Substitutions in a minibinder designed against ribonuclease VapC

The target was ribonuclease VapC, the toxin component of VapBC toxin-antitoxin systems. Its site was a largely helical surface with hydrophobic, polar and acidic side chains.

Target sequence: MILVDTSVWIDHLRANDATLAALLDTEKVLVHPFVIGELALGSLRNRHIVLDALRDLPAAVTATDEEVQRLIDDAPLHGLGIGYVHAHLLASVRLTAGSRLWTRDRRLLSAADRLQLAAHPAH

Starting sequence of the 89-residue minibinder: MRRRGRRIGLMYILAKQGKTPEEIHEKMRAPQVAKELGMTEEQAEEFLRRLRKKIRENPGMDLEEFLEVFSEVFSEMREEFGISDSDDD

Computed backbone of the complex, before any changes:
Amino acid sequence: MILVDTSVWIDHLRANDATLAALLDTEKVLVHPFVIGELALGSLRNRHIVLDALRDLPAAVTATDEEVQRLIDDAPLHGLGIGYVHAHLLASVRLTAGSRLWTRDRRLLSAADRLQLAAHPAH
Amino acid sequence: MRRRGRRIGLMYILAKQGKTPEEIHEKMRAPQVAKELGMTEEQAEEFLRRLRKKIRENPGMDLEEFLEVFSEVFSEMREEFGISDSDDD
Repeated sequence: MILVDTSVWIDHLRANDATLAALLDTEKVLVHPFVIGELALGSLRNRHIVLDALRDLPAAVTATDEEVQRLIDDAPLHGLGIGYVHAHLLASVRLTAGSRLWTRDRRLLSAADRLQLAAHPAH
Repeated sequence: MRRRGRRIGLMYILAKQGKTPEEIHEKMRAPQVAKELGMTEEQAEEFLRRLRKKIRENPGMDLEEFLEVFSEVFSEMREEFGISDSDDD
């Protein structure tokens, strides 16, 4: 299963991503509640039906604040230029068995790769 | 209660962003539809034929109308053929 980051969703919603479309067609996509939240703050074409679709996807496990802050300390994740939502995604993938994180944010991808949590979907 | 048709319809809409209902239908294949809707491949072929007819009857159908038609055709066929509403199959 692949947890898909906000950056990839934005690209798909703007200009259809063939790789993400294939993962959706084969039911391999996980969503995170905070990714849905970030997308809901954006300008979405067909907002109602797109948010309904996102909310209907399987969800990754949501980490507690304590779990995320422990990961920030222990990995470490501080000083890398990633945000708290990004740290939540890394923690969620770690807690969600058989999952990997797909992102186009270079700093998040570098952190995910170092933790062996990154997905590298074939084109 | 009867969320399988809506769930799968929403998934196709999300997967095919920027596509019309006609273009979404052109990318659907009976073996995969059969698995997703819990029907035989022959029933999935009939589902796709009925869906295409509805799309052609409403040129310029938007995505909300597509979802409604998708769910309607599935509901009709589920009753007609005794198709399970369960996701376990």

The site included target W9, H12, L13 and N16, the stretch from A21 to E27, and the stretch from R45 to L57. The binder met it mainly with helix 1 and the following loop, with further contacts from helices 3 and 5. All structures and all shifts in binding were computed, and none was checked by experiment. Each round was built on and compared with the current lead, meaning the best design up to that point. Below, residues belong to the binder unless identified as the target's.

Round 1. E36->Y in helix 3 and E64->Y in helix 5 together left predicted binding about the same. Both glutamates had only grazed the target. Y36 lay against target D25 and hydrogen-bonded to its backbone, while Y64 rested on target H48 and I49 and hydrogen-bonded to target D52 and the H48 backbone. The contacts did not explain why these additions brought no gain, and the starting design remained the current lead.

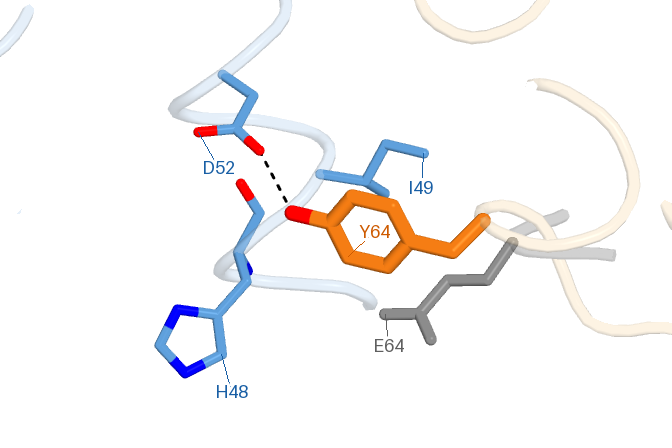
Binder E64->Y beside target H48, I49 and D52, with the old side chain in gray, the new one in orange and target residues in blue. Each close-up shows one of several predicted models, with close polar atoms joined by dashes; the discussion ignores those that don't recur across predictions.

Round 2. Q32->N in helix 3 made no appreciable difference in silico and was not kept. Glutamine had hydrogen-bonded to the backbone of target D25, whereas asparagine, one methylene shorter, made no lasting contact. That hydrogen bond therefore seemed to contribute little.

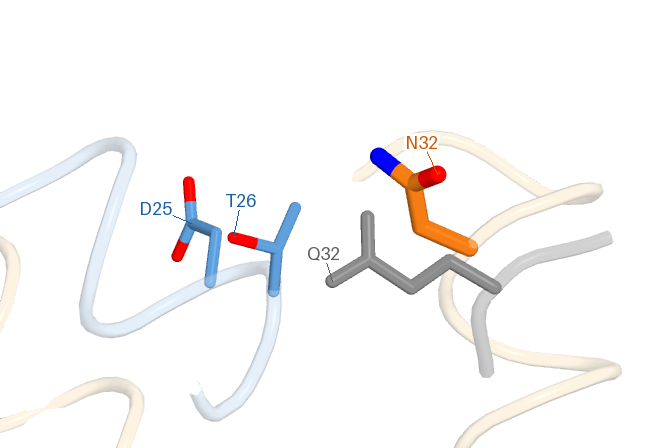
Binder Q32->N near target D25 and T26.

Round 3. L14->I in helix 1 underperformed the current lead in silico. Leucine had nestled among target W9, L24, A53, L54 and L57, with a backbone hydrogen bond to target H12. Isoleucine preserved most of this but lost target L54 and L57. Because it branches closer to the backbone, it probably filled this hydrophobic pocket less deeply.

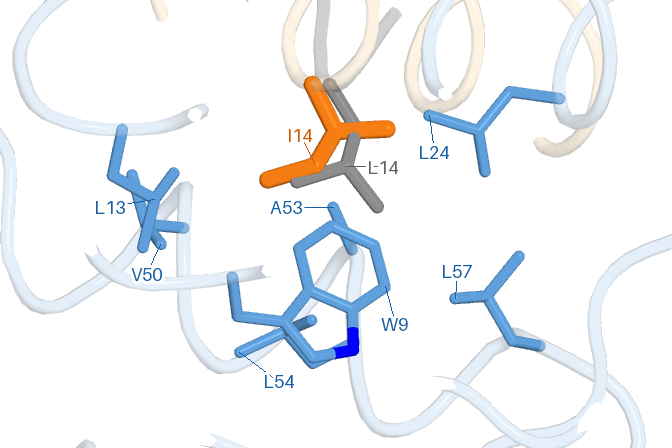
Binder L14->I among target W9, L24, A53, L54 and L57.

Round 4. With L14->A, predicted binding was much weaker. The binder could no longer be placed reliably on the target, leaving the new contacts unknown. A lone methyl group would leave empty most of the space leucine had occupied between target W9, L24 and L54, a likely reason for a larger loss than with isoleucine.

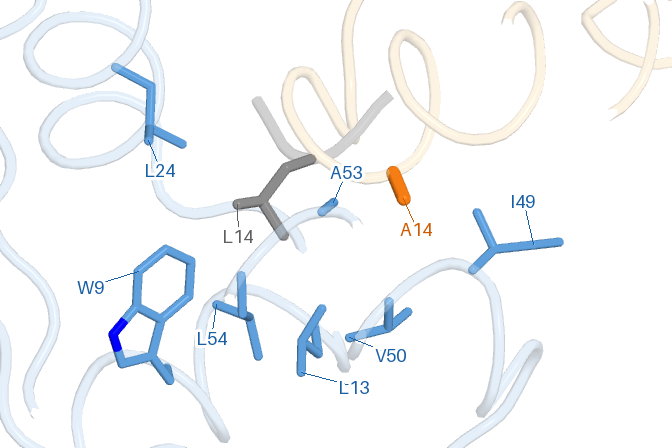
Binder L14->A with target W9, L24, A53 and L54.

Round 5. Combining A15->K in helix 1 with L63->A in helix 5 was expected to hurt binding. K15 retained alanine's contacts with target N16 and L24 and added packing and a salt bridge with target D25, but A63 only brushed target N46, where leucine had rested. Elsewhere, M11 reached target L57 and E64 reached target I49, while R7 lost its salt bridge to target E27. The losses may have outweighed the gains, although neither substitution could be blamed individually.

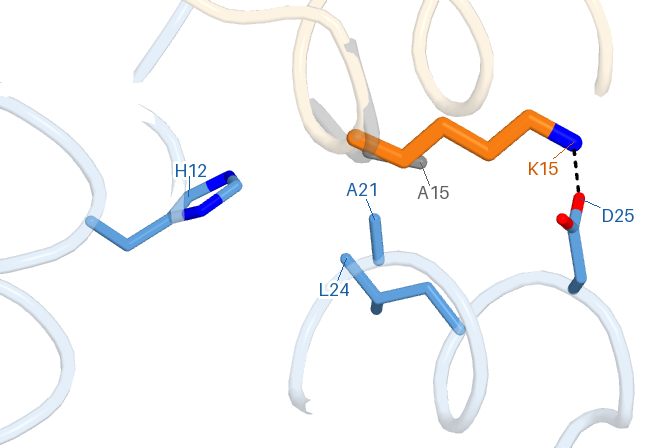
Binder A15->K beside target H12, A21, L24 and D25.

Round 6. M11->H in helix 1 weakened predicted binding. Methionine had lain against target L24, and the variant gave no dependable bound structure. A rigid, polar imidazole was probably a poor replacement for a flexible, nonpolar chain next to that leucine.

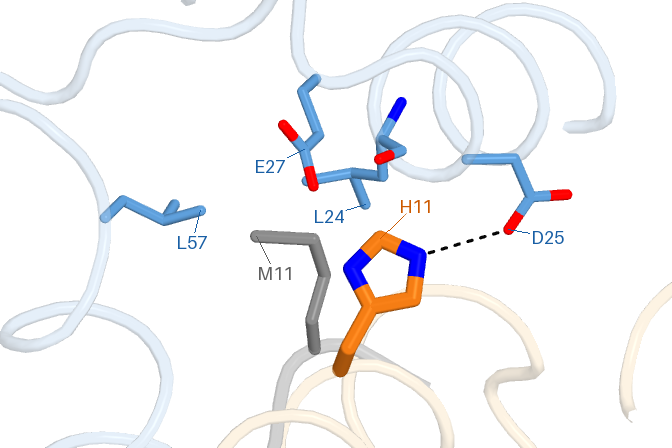
Binder M11->H near target L24, D25, E27 and L57.

Round 7. R7->K in helix 1, made together with Q32->F, underperformed by a wide margin in silico. R7 had formed a salt bridge with target E27 and leaned on target D56, and Q32 had hydrogen-bonded to the target D25 backbone. Lysine has less reach than arginine, and a phenyl ring cannot replace an amide's hydrogen bond. The variant's placement was uncertain, however, and this round alone could not divide the cost.

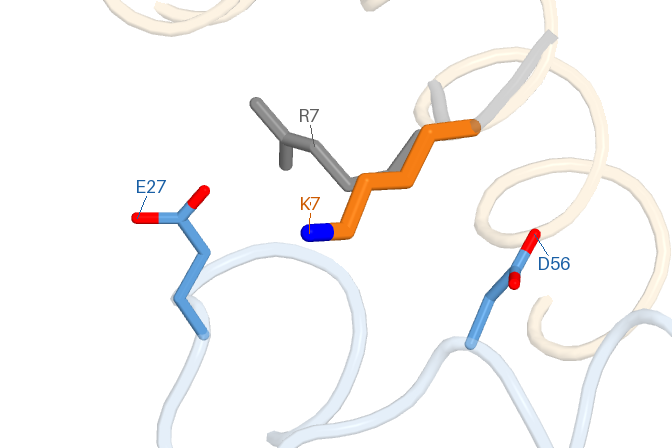
Binder R7->K with target E27 and D56.

Round 8. L10->E and I13->Q, both in helix 1, made predicted binding far weaker. L10 had covered target I49, D52 and A53, and I13 had also rested on target I49. No reliable complex emerged. Polar side chains were plausibly unsuited to this nonpolar contact, and E10 may also have been repelled by target D52, but the substitutions were not tested separately.

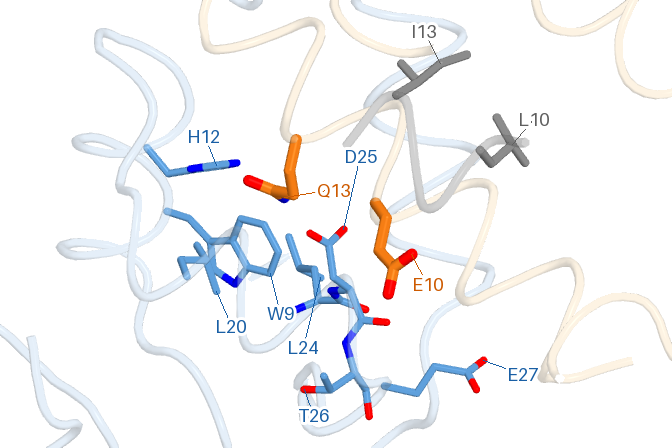
Binder L10->E and I13->Q, with the variant overlaid on the earlier design's pose and target W9, H12, L24, D25 and E27 among the residues drawn.

Round 9. M11->F was expected to hurt binding severely. Methionine's contact with target L24 gave way to a model with no well-defined binding position. Since phenylalanine is nonpolar, hydrophobicity alone was apparently insufficient here. Taken with the histidine result, this suggested that the space suited a slender, flexible chain better than a ring.

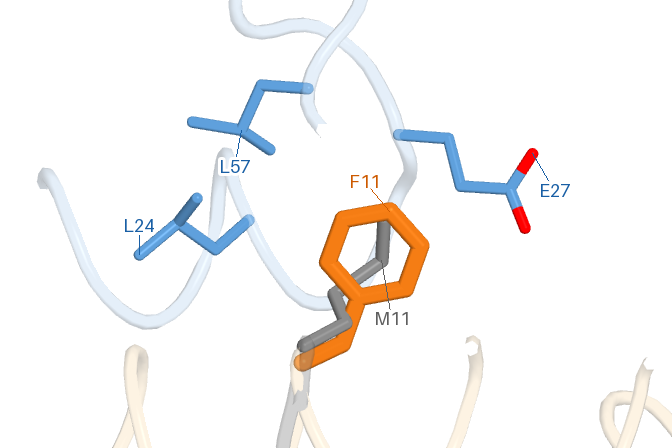
Binder M11->F beside target L24, E27 and L57.

Round 10. R7->K on its own underperformed in silico. The bound arrangement was again uncertain, so the fate of the contacts with target E27 and D56 could not be read. Lysine kept the positive charge, which pointed to arginine's length or its broad guanidinium group as the useful feature. The larger loss in round 7 implied that Q32->F had added a cost in that pairing.

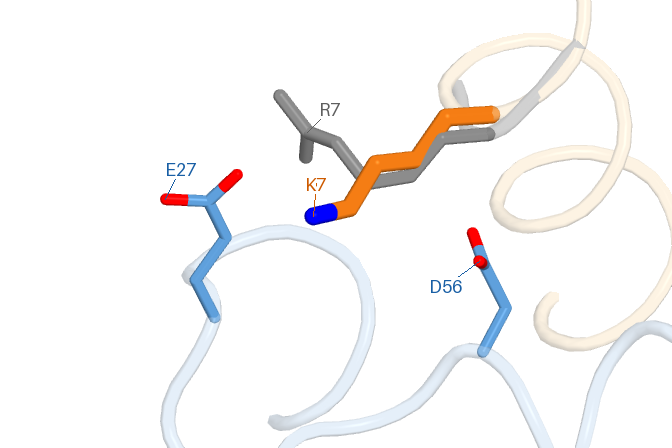
Binder R7->K near target E27 and D56.

Round 11. When R7->K was paired with E64->I, predicted binding was much weaker. R7 had bridged to target E27, whereas E64 had only skimmed target H48 and I49, and the variant had no trustworthy placement. The drop exceeded that of R7->K alone, suggesting a further penalty from isoleucine that the contacts did not explain.

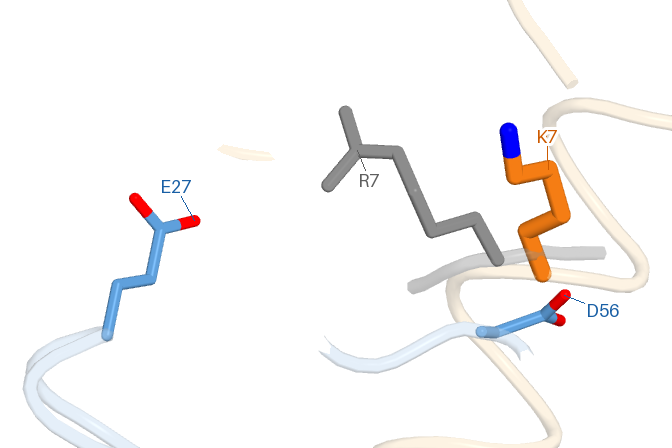
Binder R7->K alongside target E27 and D56.

Round 12. L10->I greatly underperformed the current lead in silico. Leucine had fitted against target I49, D52 and A53, but its isomer yielded no convincing complex. With size and hydrophobicity essentially unchanged, shape was the probable cause: a beta-branched side chain packs differently and is less comfortable in a helix. No substitution had been carried forward up to this point.

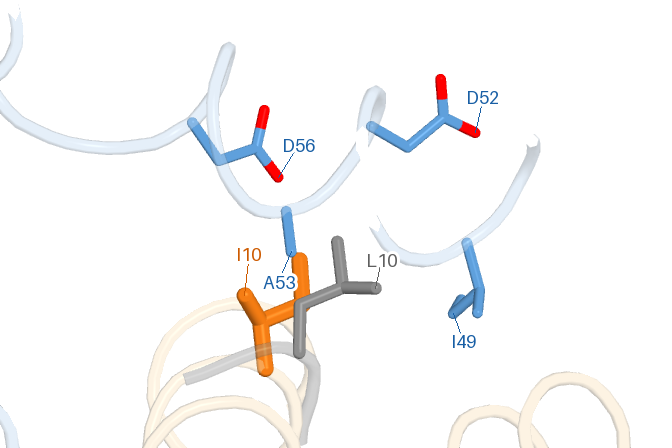
Binder L10->I with target I49, D52, A53 and D56.

Round 13. Q17->P, in the loop after helix 1, made predicted binding much stronger, and the variant became the current lead. Proline kept glutamine's packing against target H12 and L13 and its backbone hydrogen bond to target N16, and it also pressed against that asparagine. E64 gained contact with target I49. Proline's ring restricts the backbone, so it may have held the loop in a shape suited to binding while offering a compact nonpolar surface.

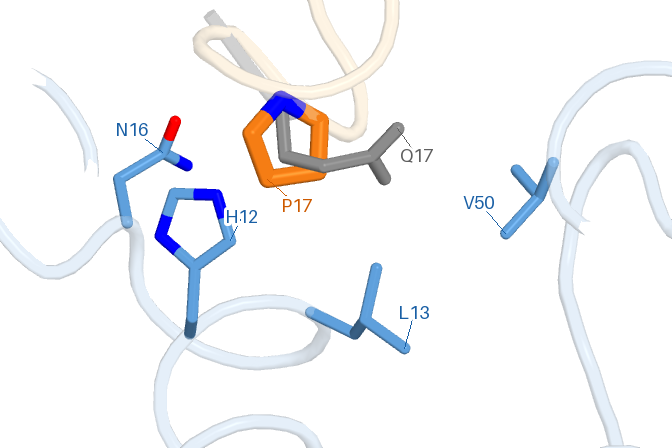
Binder Q17->P among target H12, L13, N16 and V50.

Round 14. L14->Q, made on the design carrying P17, was expected to hurt binding greatly. Leucine had filled the pocket lined by target W9, L24, A53, L54 and L57, and the variant could not be positioned with confidence. Glutamine is similar in size, but burying its amide without hydrogen-bond partners was probably costly.

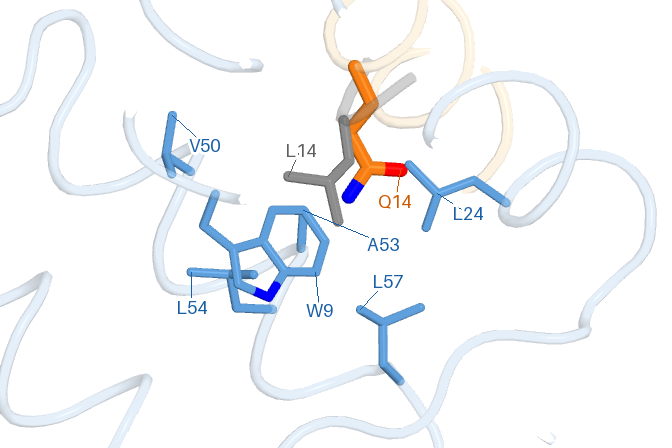
Binder L14->Q with target W9, L24, A53, L54 and L57.

Round 15. A15->I performed about as well as the current lead in silico and was not retained. In this background alanine touched target A21 and L24, whereas isoleucine touched target L24 and D25. Q32 gained packing against target D25 as M11 lost it. The larger side chain appeared to redistribute contacts without improving the overall fit.

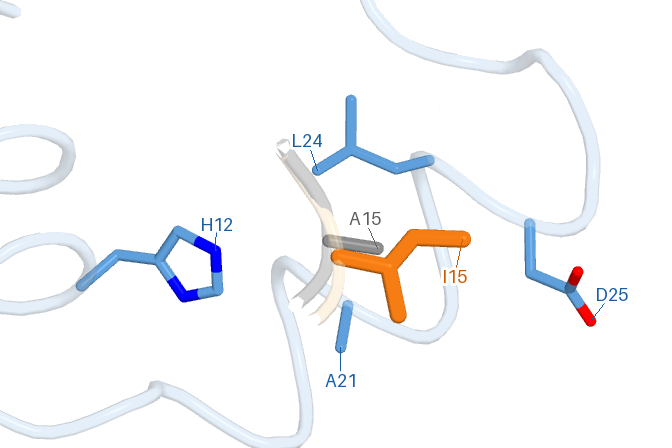
Binder A15->I near target H12, A21, L24 and D25.

Round 16. K16->Y, in the loop beside P17, outperformed the current lead in silico and was carried forward. Lysine had formed a salt bridge with target D25 in the starting design, but by now it only grazed target N16 and A21. Tyrosine settled against target A21. In addition, Y12 hydrogen-bonded to target D25, A15 made a backbone hydrogen bond to target H12, and Q32 packed against target D25. The benefit may thus have come from both the ring and better seating of its neighbours.

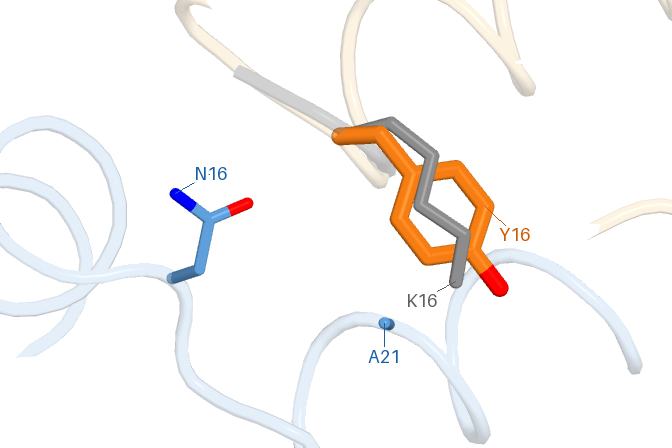
Binder K16->Y beside target N16 and A21.

Round 17. R2->Y in the N-terminal loop and I8->H in helix 1 together gave weaker predicted binding. R2's marginal contact with target D56 disappeared, while H8 hydrogen-bonded to target E27, which isoleucine had scarcely reached. R7 lost its salt bridge to that glutamate and lay against target D56, and Y12's hydrogen bond and Q32's packing with target D25 were lost. Histidine may have competed with R7 for target E27, although its effect was not isolated.

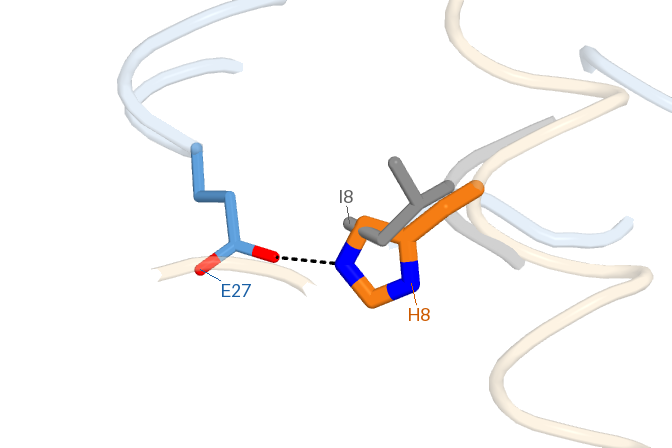
Binder I8->H next to target E27.

Round 18. E36->N in helix 3 with R78->A in helix 5 was expected to help binding, and both entered the current lead. E36 had placed a negative charge close to target D25. Neutral N36 instead hydrogen-bonded to that residue's backbone and to target E27. Elsewhere, R2 hydrogen-bonded to the target D56 backbone and L67 packed against target I49. Position 78 had no persistent target contact in either form. Relief of repulsion at position 36 was a plausible explanation, but an indirect contribution from A78 could not be excluded.

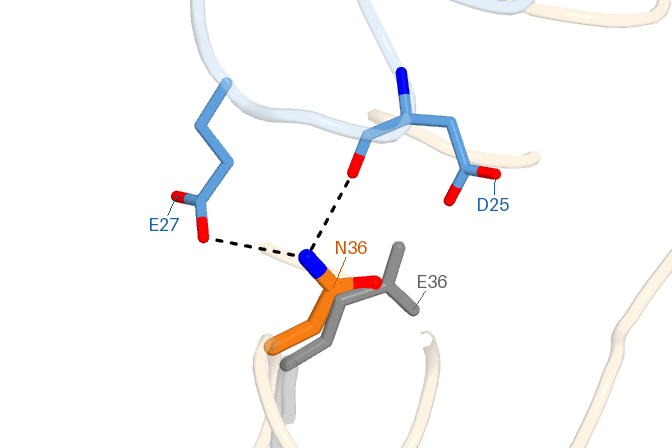
Binder E36->N with target D25 and E27.

Round 19. L10->W underperformed in silico and was not adopted. Leucine had spanned target I49, D52, A53 and D56, and tryptophan kept all of these except I49. The salt bridge from R6 to target D52 also vanished, as did the packing of L14 against target L24 and of L67 against target I49. The bulky indole probably pushed neighbouring parts of the interface out of position.

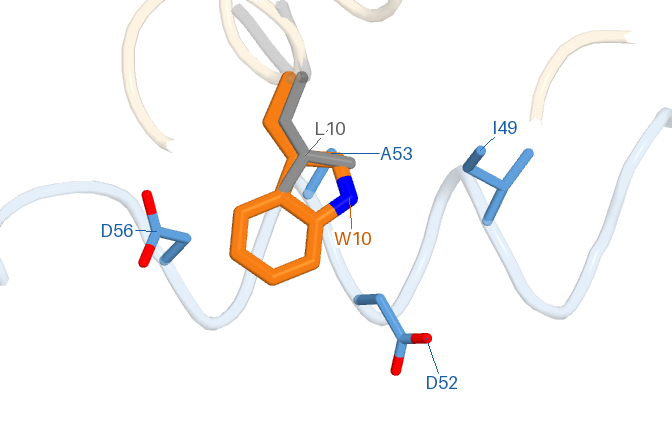
Binder L10->W among target I49, D52, A53 and D56.

The best design overall was the variant from round 18, carrying K16->Y, Q17->P, E36->N and R78->A. Its predicted binding was much stronger than that of the starting design, and its interface was modelled with confidence.

Final sequence: MRRRGRRIGLMYILAYPGKTPEEIHEKMRAPQVAKNLGMTEEQAEEFLRRLRKKIRENPGMDLEEFLEVFSEVFSEMAEEFGISDSDDD

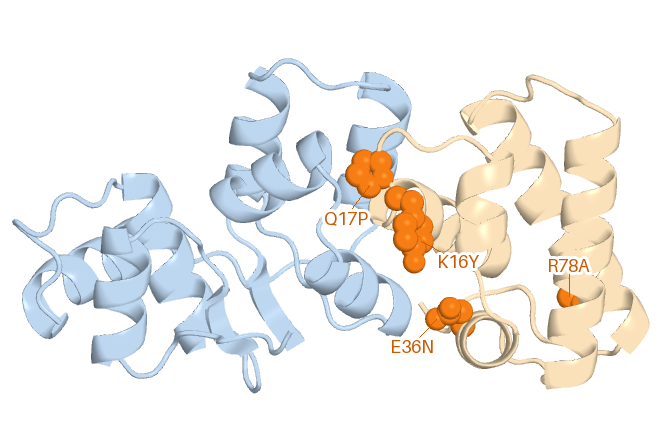
The whole final complex, with the target in pale blue, the binder in pale orange and side chains that differ from the start as orange spheres.

Overall, the predictions favored a binder whose helix 1 presented closely fitting aliphatic side chains. Leucine was preferred at position 14, in the pocket formed by target W9, L24, A53, L54 and L57, and at position 10, over target I49 and A53. Methionine was preferred at position 11, against target L24. Beside this core, the models favored arginine over lysine at position 7, paired with target E27. In the following loop they favored proline at 17, against target H12, L13 and N16, and tyrosine at 16, against target A21. A neutral amide at 36 appeared to suit the target's acidic D25 and E27, although it was tested only alongside R78->A.

The predictions argued against beta-branching at positions 10 and 14, a small or polar residue at 14, polar residues at 10 and 13 together, rings at 10 or 11, and changes that cost R7 its salt bridge. Positions 15, 32 and 64 tolerated some substitutions, but additional contacts there did not by themselves mean stronger predicted binding.